Scientist: The target is an HTH cro/C1-type domain-containing protein from Bacillales.

Target sequence: MGKIKSNLHILMGEKKIRSINQLSKDTGISRPTLTRIYNDQSDRIEFETIYKLCNFFECSIGELFTIVEDDQE

Starting antibody Fv, numbered sequentially along each chain: VH: EVQLVESGGGVVQPGRSLRLSCAASGFPFDFFQMHWVRQAPGRGLEWVAVIYLGGGTAHYVDSVKGRFTISRDNSKNTLYLQMNSLRAEDTAVYFCASLFSNPLIAKVYWGQGTLVTVSS VL: DIQMTQSPSSLSASVGDRVTITCRASQSVGNDLNWYQQKPGKAPNLLIFAASRLHSGVPSRFSGSGSGTEFTLTISSLQPEDFAAYYCLQKDIGLSTFGQGTRLEIK

Structure prediction before any mutation:
């Protein structure tokens, strides 16, 4: 079954953002929201949050999230 | 229509202060990191400062550290630059700008600038 | 701290000429480089972002190339409206740096 995975950890590494707390300060997005995204625990995400993250990391939505088919690797 | 309108420039003596404002409209201001860029008459562009979306993180070019403070009020769609201890070399047109955007949108906005002249 | 060295500092050319402007970074910036055009008395306009992507509404005679430390802006056939100043801008974590600029003048 397909699953949406966050690449937030990769993007944070590339931009040298060392913590969720720092990312929250930089973006104004709440720590609980960022933690859920980071840990692949979000059931839903506001479009505003996606837009802010894509603008901050200067990335596309597809660079922020991927669909993964574990059985099809 | 997107607009960035700077204000607060003027002629001041060295050592004095000015506060610049940049009023934004026509785009979701709080989704963008915002910058100040300056240009001395007849000279090139110099990046001055950035403030990130949340307003809690800012960075400055070395020549203004400790003298200038960038800030934003996302509820008023306004960017600020507090300039203290002004020097003659701070004389420039000051632009507010977004400078960067994500690769899909590639939207970059600039104001028209406000002139700051520091002279005795 | 990344230094951006832009060359040439000035260039004289005729309408129809092919022009190349170069920026070198003191260390790799990947493709995190923009090119701006500025006409006298006006704010800069974005031409190229991400080293090679043409900004919306910019004529196709403009192109960008390069990655890492060496970047090139090319104008394939100069038009009268292209006589202006050109700047590269690199982004870094926290800091951004303009090149010194290239003044493109009519011959």
């Amino acid at each position: 079954m397909g699953k949406i995975k966050s690449n937030l950890h990769i993007l944070m590494g590339e931009k040298k953002i060392r913590s969720i707390n720092q990312l929250s300060k930089d973006t104004g997005i709440s720590r609980p929201t960022l933690t859920r995204i980071y840990n692949d625990q979000s059931d839903r995400i506001e479009f505003e949050t996606i837009y802010k993250l894509c603008n901050f990391f200067e990335c596309s939505i597809g660079e922020l999230f991927t669909i993964v088919e574990d059985d099809q690797e | 229509e997107v607009q960035l309108v700077e204000s607060g420039g003027g002629v001041v003596q060295p050592g004095r202060s000015l506060r610049l404002s940049c009023a934004a409209s026509g785009f979701p201001f709080d989704f963008f990191q915002m910058h100040w860029v300056r240009q001395a008459p007849g000279r090139g562009l110099e990046w001055v400062a950035v403030i990130y979306l949340g307003g809690g993180t800012a960075h400055y070019v070395d020549s203004v550290k400790g003298r200038f403070t960038i800030s934003r009020d996302n509820s008023k769609n306004t960017l600020y630059l507090q300039m203290n201890s002004l020097r003659a070399e701070d004389t420039a047109v000051y632009f507010c700008a977004s400078l960067f955007s994500n690769p899909l949108i590639a939207k970059v906005y600039w104001g028209q600038g406000t002139l700051v002249t520091v002279s005795s | 701290d990344i230094q951006m060295t832009q060359s040439p500092s000035s260039l004289s050319a005729s309408v129809g000429d092919r022009v190349t402007i170069t920026c070198r970074a003191s260390q790799s910036v990947g493709n995190d480089l923009n090119w701006y055009q500025q006409k006298p008395g006006k704010a800069p306009n974005l031409l190229i972002f991400a080293a090679s992507r043409l900004h919306s509404g910019v004529p196709s005679r403009f192109s960008g190339s390069g990655s890492g430390t060496e970047f090139t802006l090319t104008i394939s056939s100069l038009q009268p409206e292209d006589f202006a100043a050109y700047y590269c801008l690199q982004k870094d974590i926290g800091l951004s740096t303009f090149g010194q600029g290239t003044r493109l003048e009519i011959k």

All structures and binding outcomes here are computed, and none has been measured experimentally.

Heavy F100→R/P103→V: keep or toss?

Colleague: Toss; predicted binding worsens. In the starting design, heavy F100 rests against target E58 and heavy P103 against target C59. Arginine might seem a natural partner for glutamate, but this variant has no reliable pose to examine.

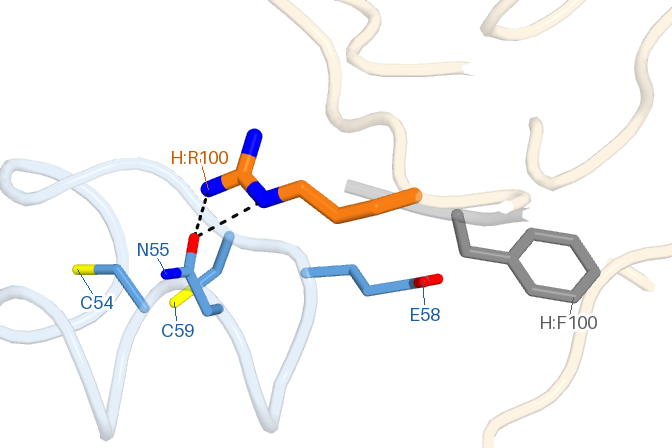
Heavy F100→R near target N55, E58 and C59, with the old side chain gray, the new one orange and target residues blue. Only one of the repeated predictions is pictured each time, with dashes for its possible hydrogen bonds; some don't hold up in repeat predictions, and the text doesn't count them.

Scientist: Does heavy F31→N/N102→T improve recognition?

Colleague: No, predicted recognition worsens. Heavy F31 lies across target E48, Y51 and K52, while heavy N102 hydrogen-bonds to target N55 and touches E58. The variant cannot be placed confidently, though losing the broad ring is a plausible cost.

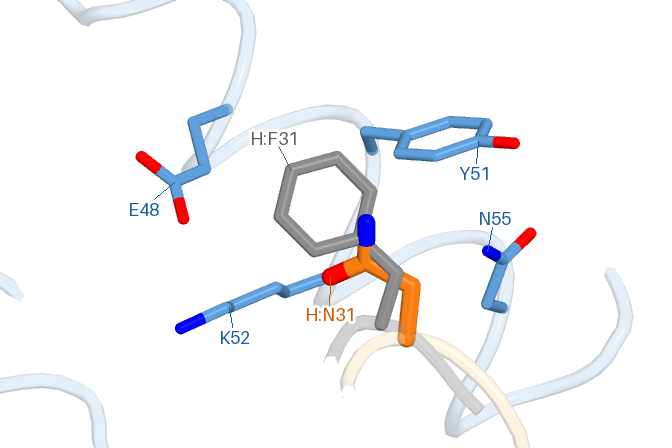
Heavy F31→N beside target E48, Y51, K52 and N55.

Scientist: Does the heavy F31→I/light K91→R variant enhance binding?

Colleague: No, it reduces modelled binding. Heavy I31 still meets target Y51 and K52 but misses E48. Light R91 preserves the salt bridge to target E58, while light D32 now sits near that same glutamate. Reduced packing or charge repulsion could be responsible.

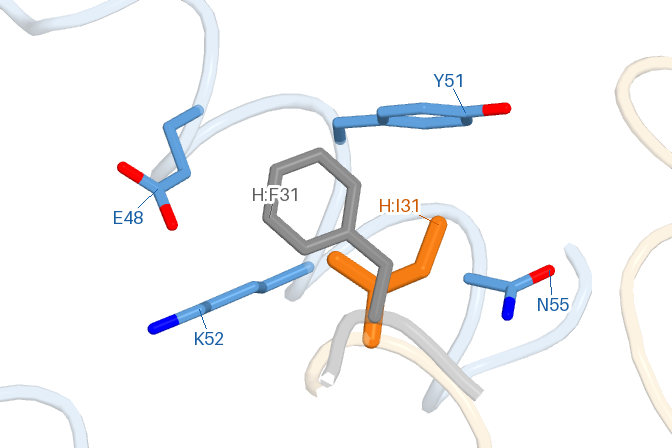
Heavy F31→I beside target E48, Y51, K52 and N55.

Scientist: What's the likely effect of heavy F100→Q/P103→R?

Colleague: A large predicted gain, making this the current lead. Where the phenylalanine leaned on target E58, heavy Q100 nestles against target N55 and hydrogen-bonds to its backbone. Heavy R103 gives up the proline's contact with target C59 and only grazes E63. Heavy Q33 and N102 also gain hydrogen bonds, to the target backbone at N55 and C59 respectively. The pair may let the CDR-H3 loop settle against exposed backbone groups.

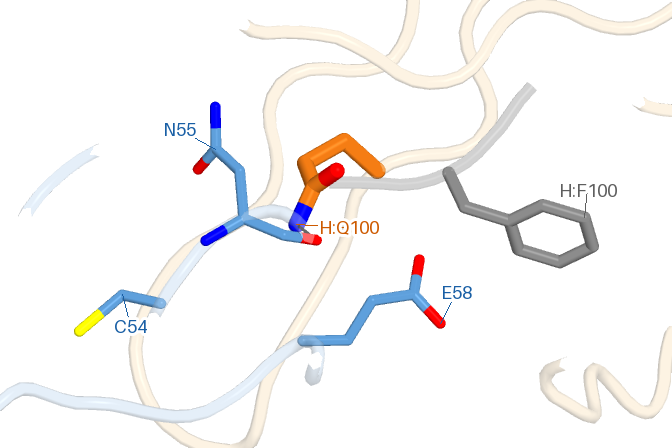
Heavy F100→Q beside target C54, N55 and E58.

Scientist: Keep or toss heavy Y52→G/Q100→Y/R103→P with light I93→V?

Colleague: Toss; predicted binding falls sharply, and no dependable pose emerges. This removes the heavy Y52 ring from target D26 and F56, replaces the amide that bonds to target N55, and shortens light I93, which touches target K15 and F56. Any of these could matter.

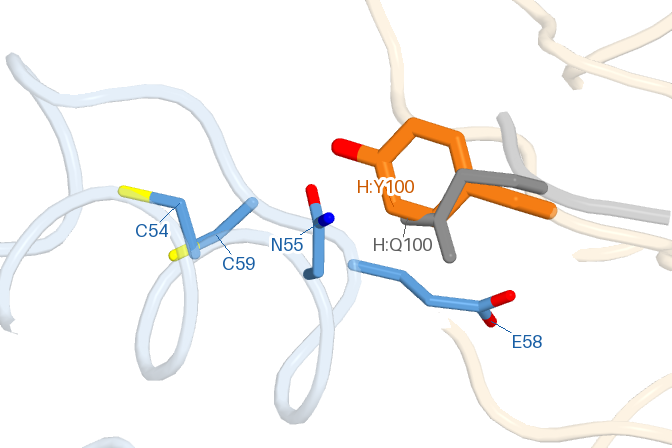
Heavy Q100→Y near target C54, N55, E58 and C59.

Scientist: Is recognition better with heavy Q33→N/L53→W/L104→V and light I93→V?

Colleague: No, it is predicted to be much worse. Heavy W53 touches more of the target than leucine did, but the antibody moves, and heavy F31 loses target E48 and Y51. Heavy N33 retains just one of two hydrogen bonds to the target backbone. Heavy V104 leaves target S60, and light V93 leaves K15 and F56. The bulky tryptophan may be displacing its neighbours.

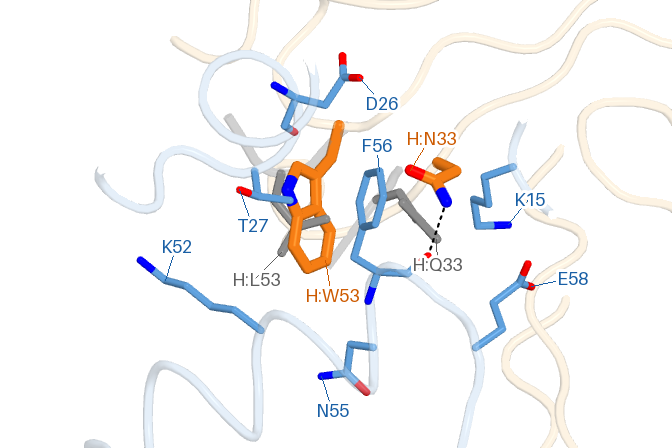
Heavy L53→W/Q33→N near target D26, T27, K52, N55 and F56.

Scientist: Does heavy S101→D/N102→S enhance binding?

Colleague: No, it greatly reduces computed binding. Heavy S101 merely brushed target E58, and aspartate puts a negative charge beside it. Heavy S102 loses the asparagine's hydrogen bond to the target C59 backbone, and heavy L104 comes off target S60. Repulsion and a lost anchor probably compound each other.

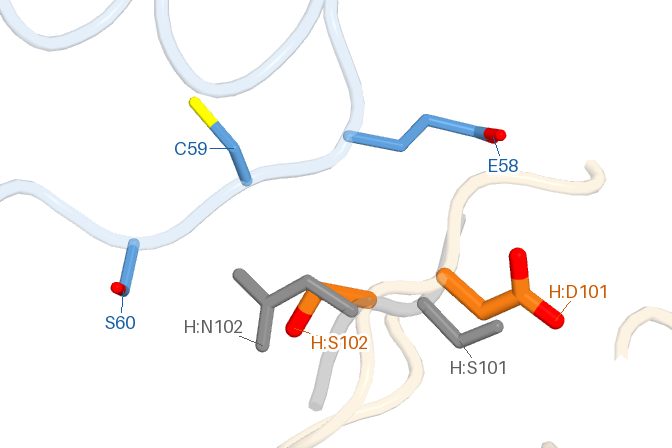
Heavy S101→D/N102→S beside target E58, C59 and S60.

Scientist: What should we expect from heavy R103→I/K107→I?

Colleague: A predicted loss. Heavy position 103 only skims target E63 either way, but isoleucine cannot reproduce the hydrogen bond from heavy K107 to target Y51. Heavy P28 also loses that tyrosine, and a new salt bridge between heavy D30 and target K52 apparently fails to compensate.

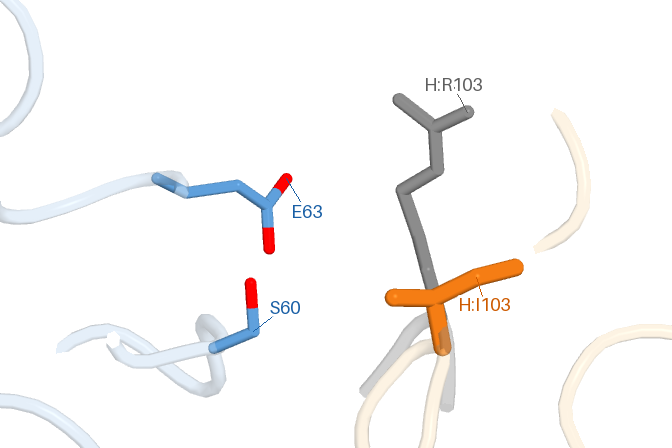
Heavy R103→I near target S60 and E63.

Scientist: Heavy G54→S/G56→A: keep or toss?

Colleague: Keep; predicted binding improves, and this becomes the current lead. In CDR-H2, heavy S54 preserves the glycine's backbone hydrogen bond with target D26 and adds a bond to the K25 backbone. Heavy A56 lightly touches target K25, where glycine made no lasting contact. Small side chains seem to suit this helix end, and replacing glycines may also steady the loop.

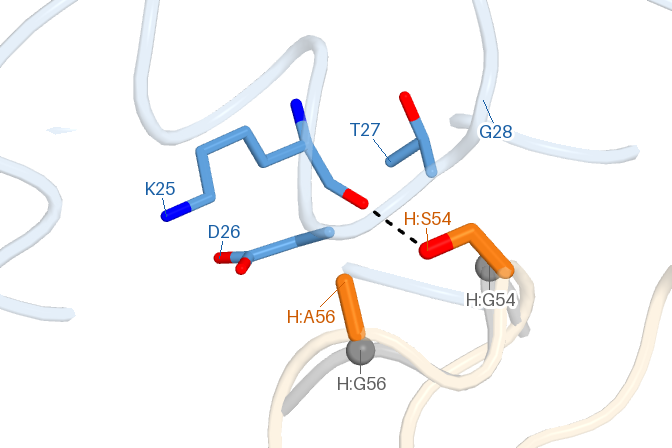
Heavy G54→S/G56→A beside target K25, D26, T27 and G28.

Scientist: Does heavy F32→T/Y52→R/L53→G/A56→S confer improved recognition?

Colleague: No, modelled recognition is far worse, with no trustworthy pose. Heavy F32 and A56 made only glancing contacts, but heavy Y52 and L53 both covered target F56, with the leucine also reaching T27 and K52. Removing that hydrophobic cover is a likely cause.

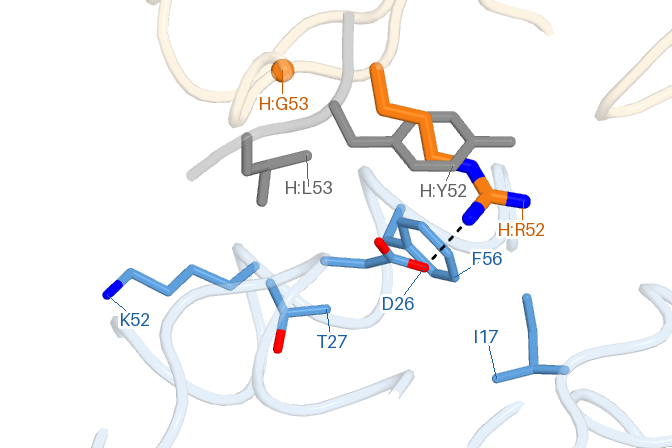
Heavy Y52→R/L53→G near target D26, T27, K52 and F56.

Scientist: Is binding enhanced by heavy F31→Q/L99→M with light D32→I/D92→N?

Colleague: No, predicted binding drops steeply. Heavy L99 was only marginally in contact with target E58, as were both light aspartates with target K15. Losing their charge near that lysine could hurt, as could losing the heavy F31 ring, but the pose is too uncertain to say.

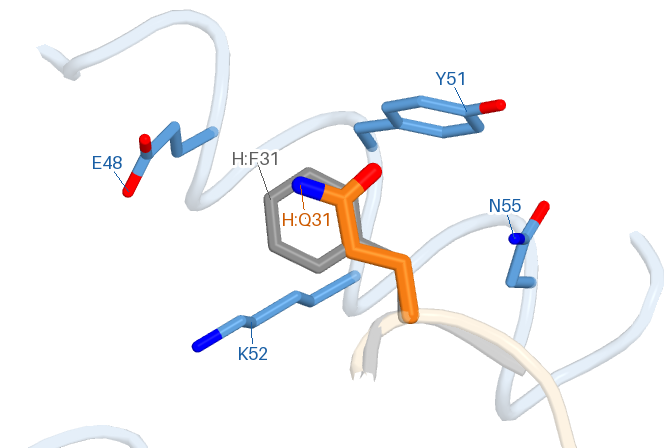
Heavy F31→Q, overlaid on the earlier design's pose, near target E48, Y51, K52 and N55.

Scientist: What's the likely effect of heavy P28→L/F31→Y/Y52→R/A56→T?

Colleague: A large predicted loss, which the contacts don't explain. Heavy L28, Y31 and R52 keep their predecessors' partners. The arginine even adds a salt bridge to target D26, and heavy T56 hydrogen-bonds to the target K25 backbone.

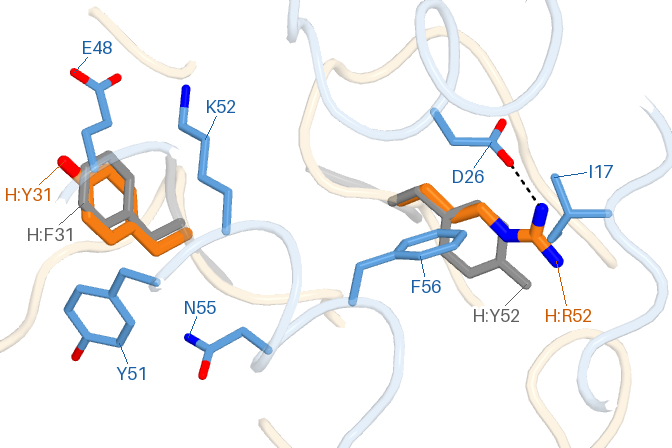
Heavy F31→Y/Y52→R near target D26, E48, Y51, K52 and F56.

Scientist: Keep or toss heavy F31→R/Q33→N/S101→V with light N31→I?

Colleague: Keep; computed binding improves, so this is now the current lead. Heavy R31 covers target E48, Y51 and K52 as phenylalanine did, and keeps its backbone bond to N55. Its long, positively charged side chain may suit an aromatic patch bordered by glutamate. Heavy N33 and V101 actually give up hydrogen bonds, and light I31 stays off the target. Meanwhile heavy F32 settles against target Y51, and light I93 against E58. No single substitution can take the credit.

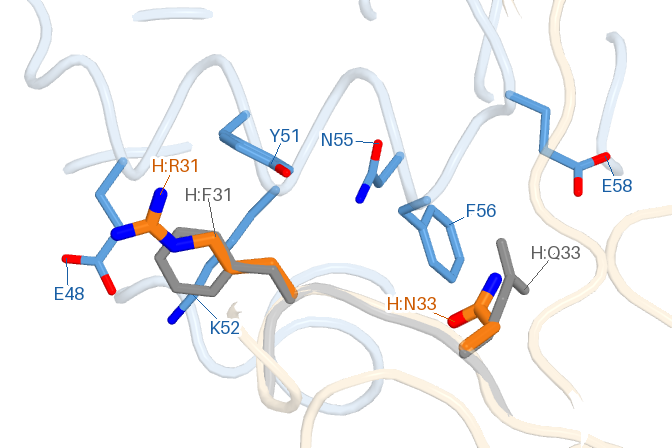
Heavy F31→R/Q33→N near target E48, Y51, K52, N55 and F56.

Scientist: Does heavy R31→T/Y52→N/T57→Y/R103→K improve recognition?

Colleague: No, predicted recognition deteriorates badly, and the antibody finds no convincing placement. The substitutions shrink heavy positions 31 and 52, replace the threonine that hydrogen-bonds to target D26, and alter heavy R103, which in the current lead forms a salt bridge with target E63. Their effects cannot be separated.

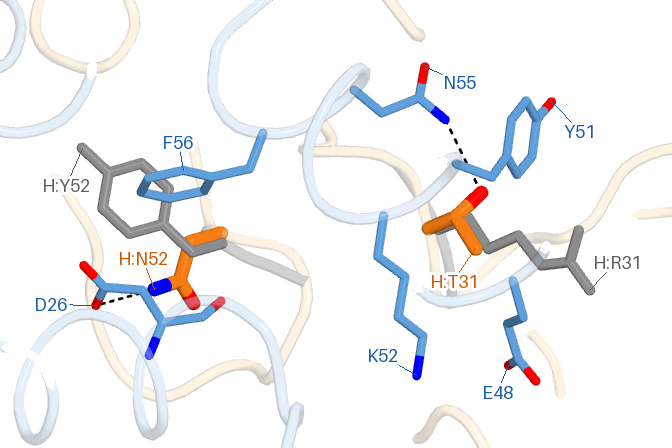
Heavy R31→T/Y52→N near target D26, E48, Y51, K52 and F56.

Scientist: Does the variant with heavy R31→F/S54→G/T57→I and light I93→N enhance binding?

Colleague: No, modelled binding is much weaker. Heavy F31 matches the arginine's contacts, but heavy G54 and I57 lack the hydroxyls that bonded to target K25 and D26. Heavy L53 also loses its backbone bond to D26, and light N93 lets go of target F56 and E58. The thinner hydrogen-bond network probably contributes.

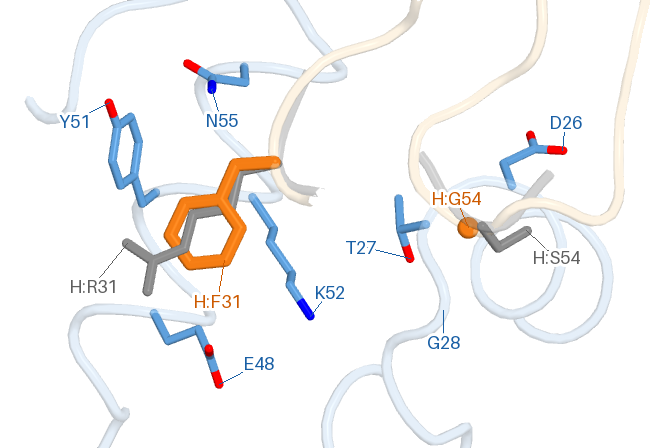
Heavy R31→F/S54→G near target D26, T27, E48, Y51 and K52.

Scientist: What's the likely effect of heavy D30→E/F32→V/Y52→Q/L104→W?

Colleague: A large predicted loss. Heavy E30 remains a negative charge near target E48. Heavy V32 loses target Y51, heavy Q52 keeps target F56 but loses D26, and heavy W104 hardly meets target S60. Heavy R31 gains a salt bridge to target E48 but releases K52, so the new charge pair seems unable to offset the lost packing.

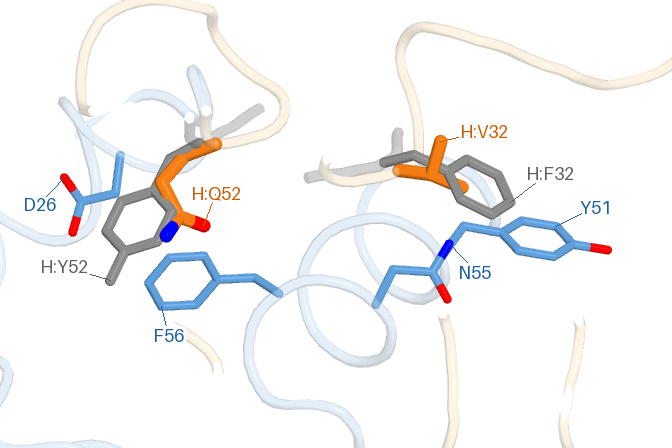
Heavy Y52→Q/F32→V near target D26, Y51, N55 and F56.

Scientist: Which design comes out best overall?

Colleague: The one carrying heavy F31→R/Q33→N/G54→S/G56→A/F100→Q/S101→V/P103→R and light N31→I. It has a confidently modelled interface and is predicted to bind far better than the starting design.

Final sequence: VH: EVQLVESGGGVVQPGRSLRLSCAASGFPFDRFNMHWVRQAPGRGLEWVAVIYLSGATAHYVDSVKGRFTISRDNSKNTLYLQMNSLRAEDTAVYFCASLQVNRLIAKVYWGQGTLVTVSS VL: DIQMTQSPSSLSASVGDRVTITCRASQSVGIDLNWYQQKPGKAPNLLIFAASRLHSGVPSRFSGSGSGTEFTLTISSLQPEDFAAYYCLQKDIGLSTFGQGTRLEIK

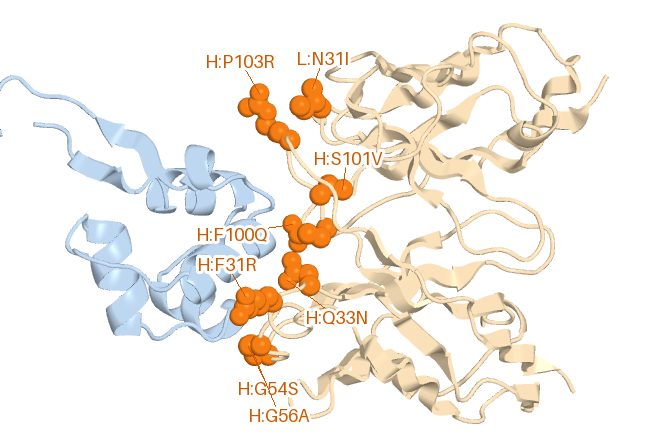
The final complex, with the target pale blue, the antibody pale orange and side chains that differ from the start as orange spheres.

Scientist: So what does this target want from a binder?

Colleague: The predictions favor broad packing supported by hydrogen bonds to the target backbone. Target E48, Y51 and K52 suit a large side chain at heavy 31, arginine or phenylalanine, with heavy P28 and F32 alongside. Target F56 is covered by heavy Y52 and L53 and light I93. Around target K25 and D26, the models favor small residues: heavy S54 and T57 for their hydroxyls, and A56 for close contact.

In CDR-H3, the amides of heavy Q100 and N102 engage the target backbone at N55 and C59, while heavy L104 rests on target S60. Positive charges at heavy 103 and light 91 pair with target E63 and E58.

The predictions argue against adding acid near target E58, stripping hydrogen-bond donors from CDR-H2 or CDR-H3, and replacing heavy Y52. Every variant lacking that tyrosine fares far worse, even one that gains a salt bridge there. Because the substitutions always come in groups, these preferences for individual positions remain inferences.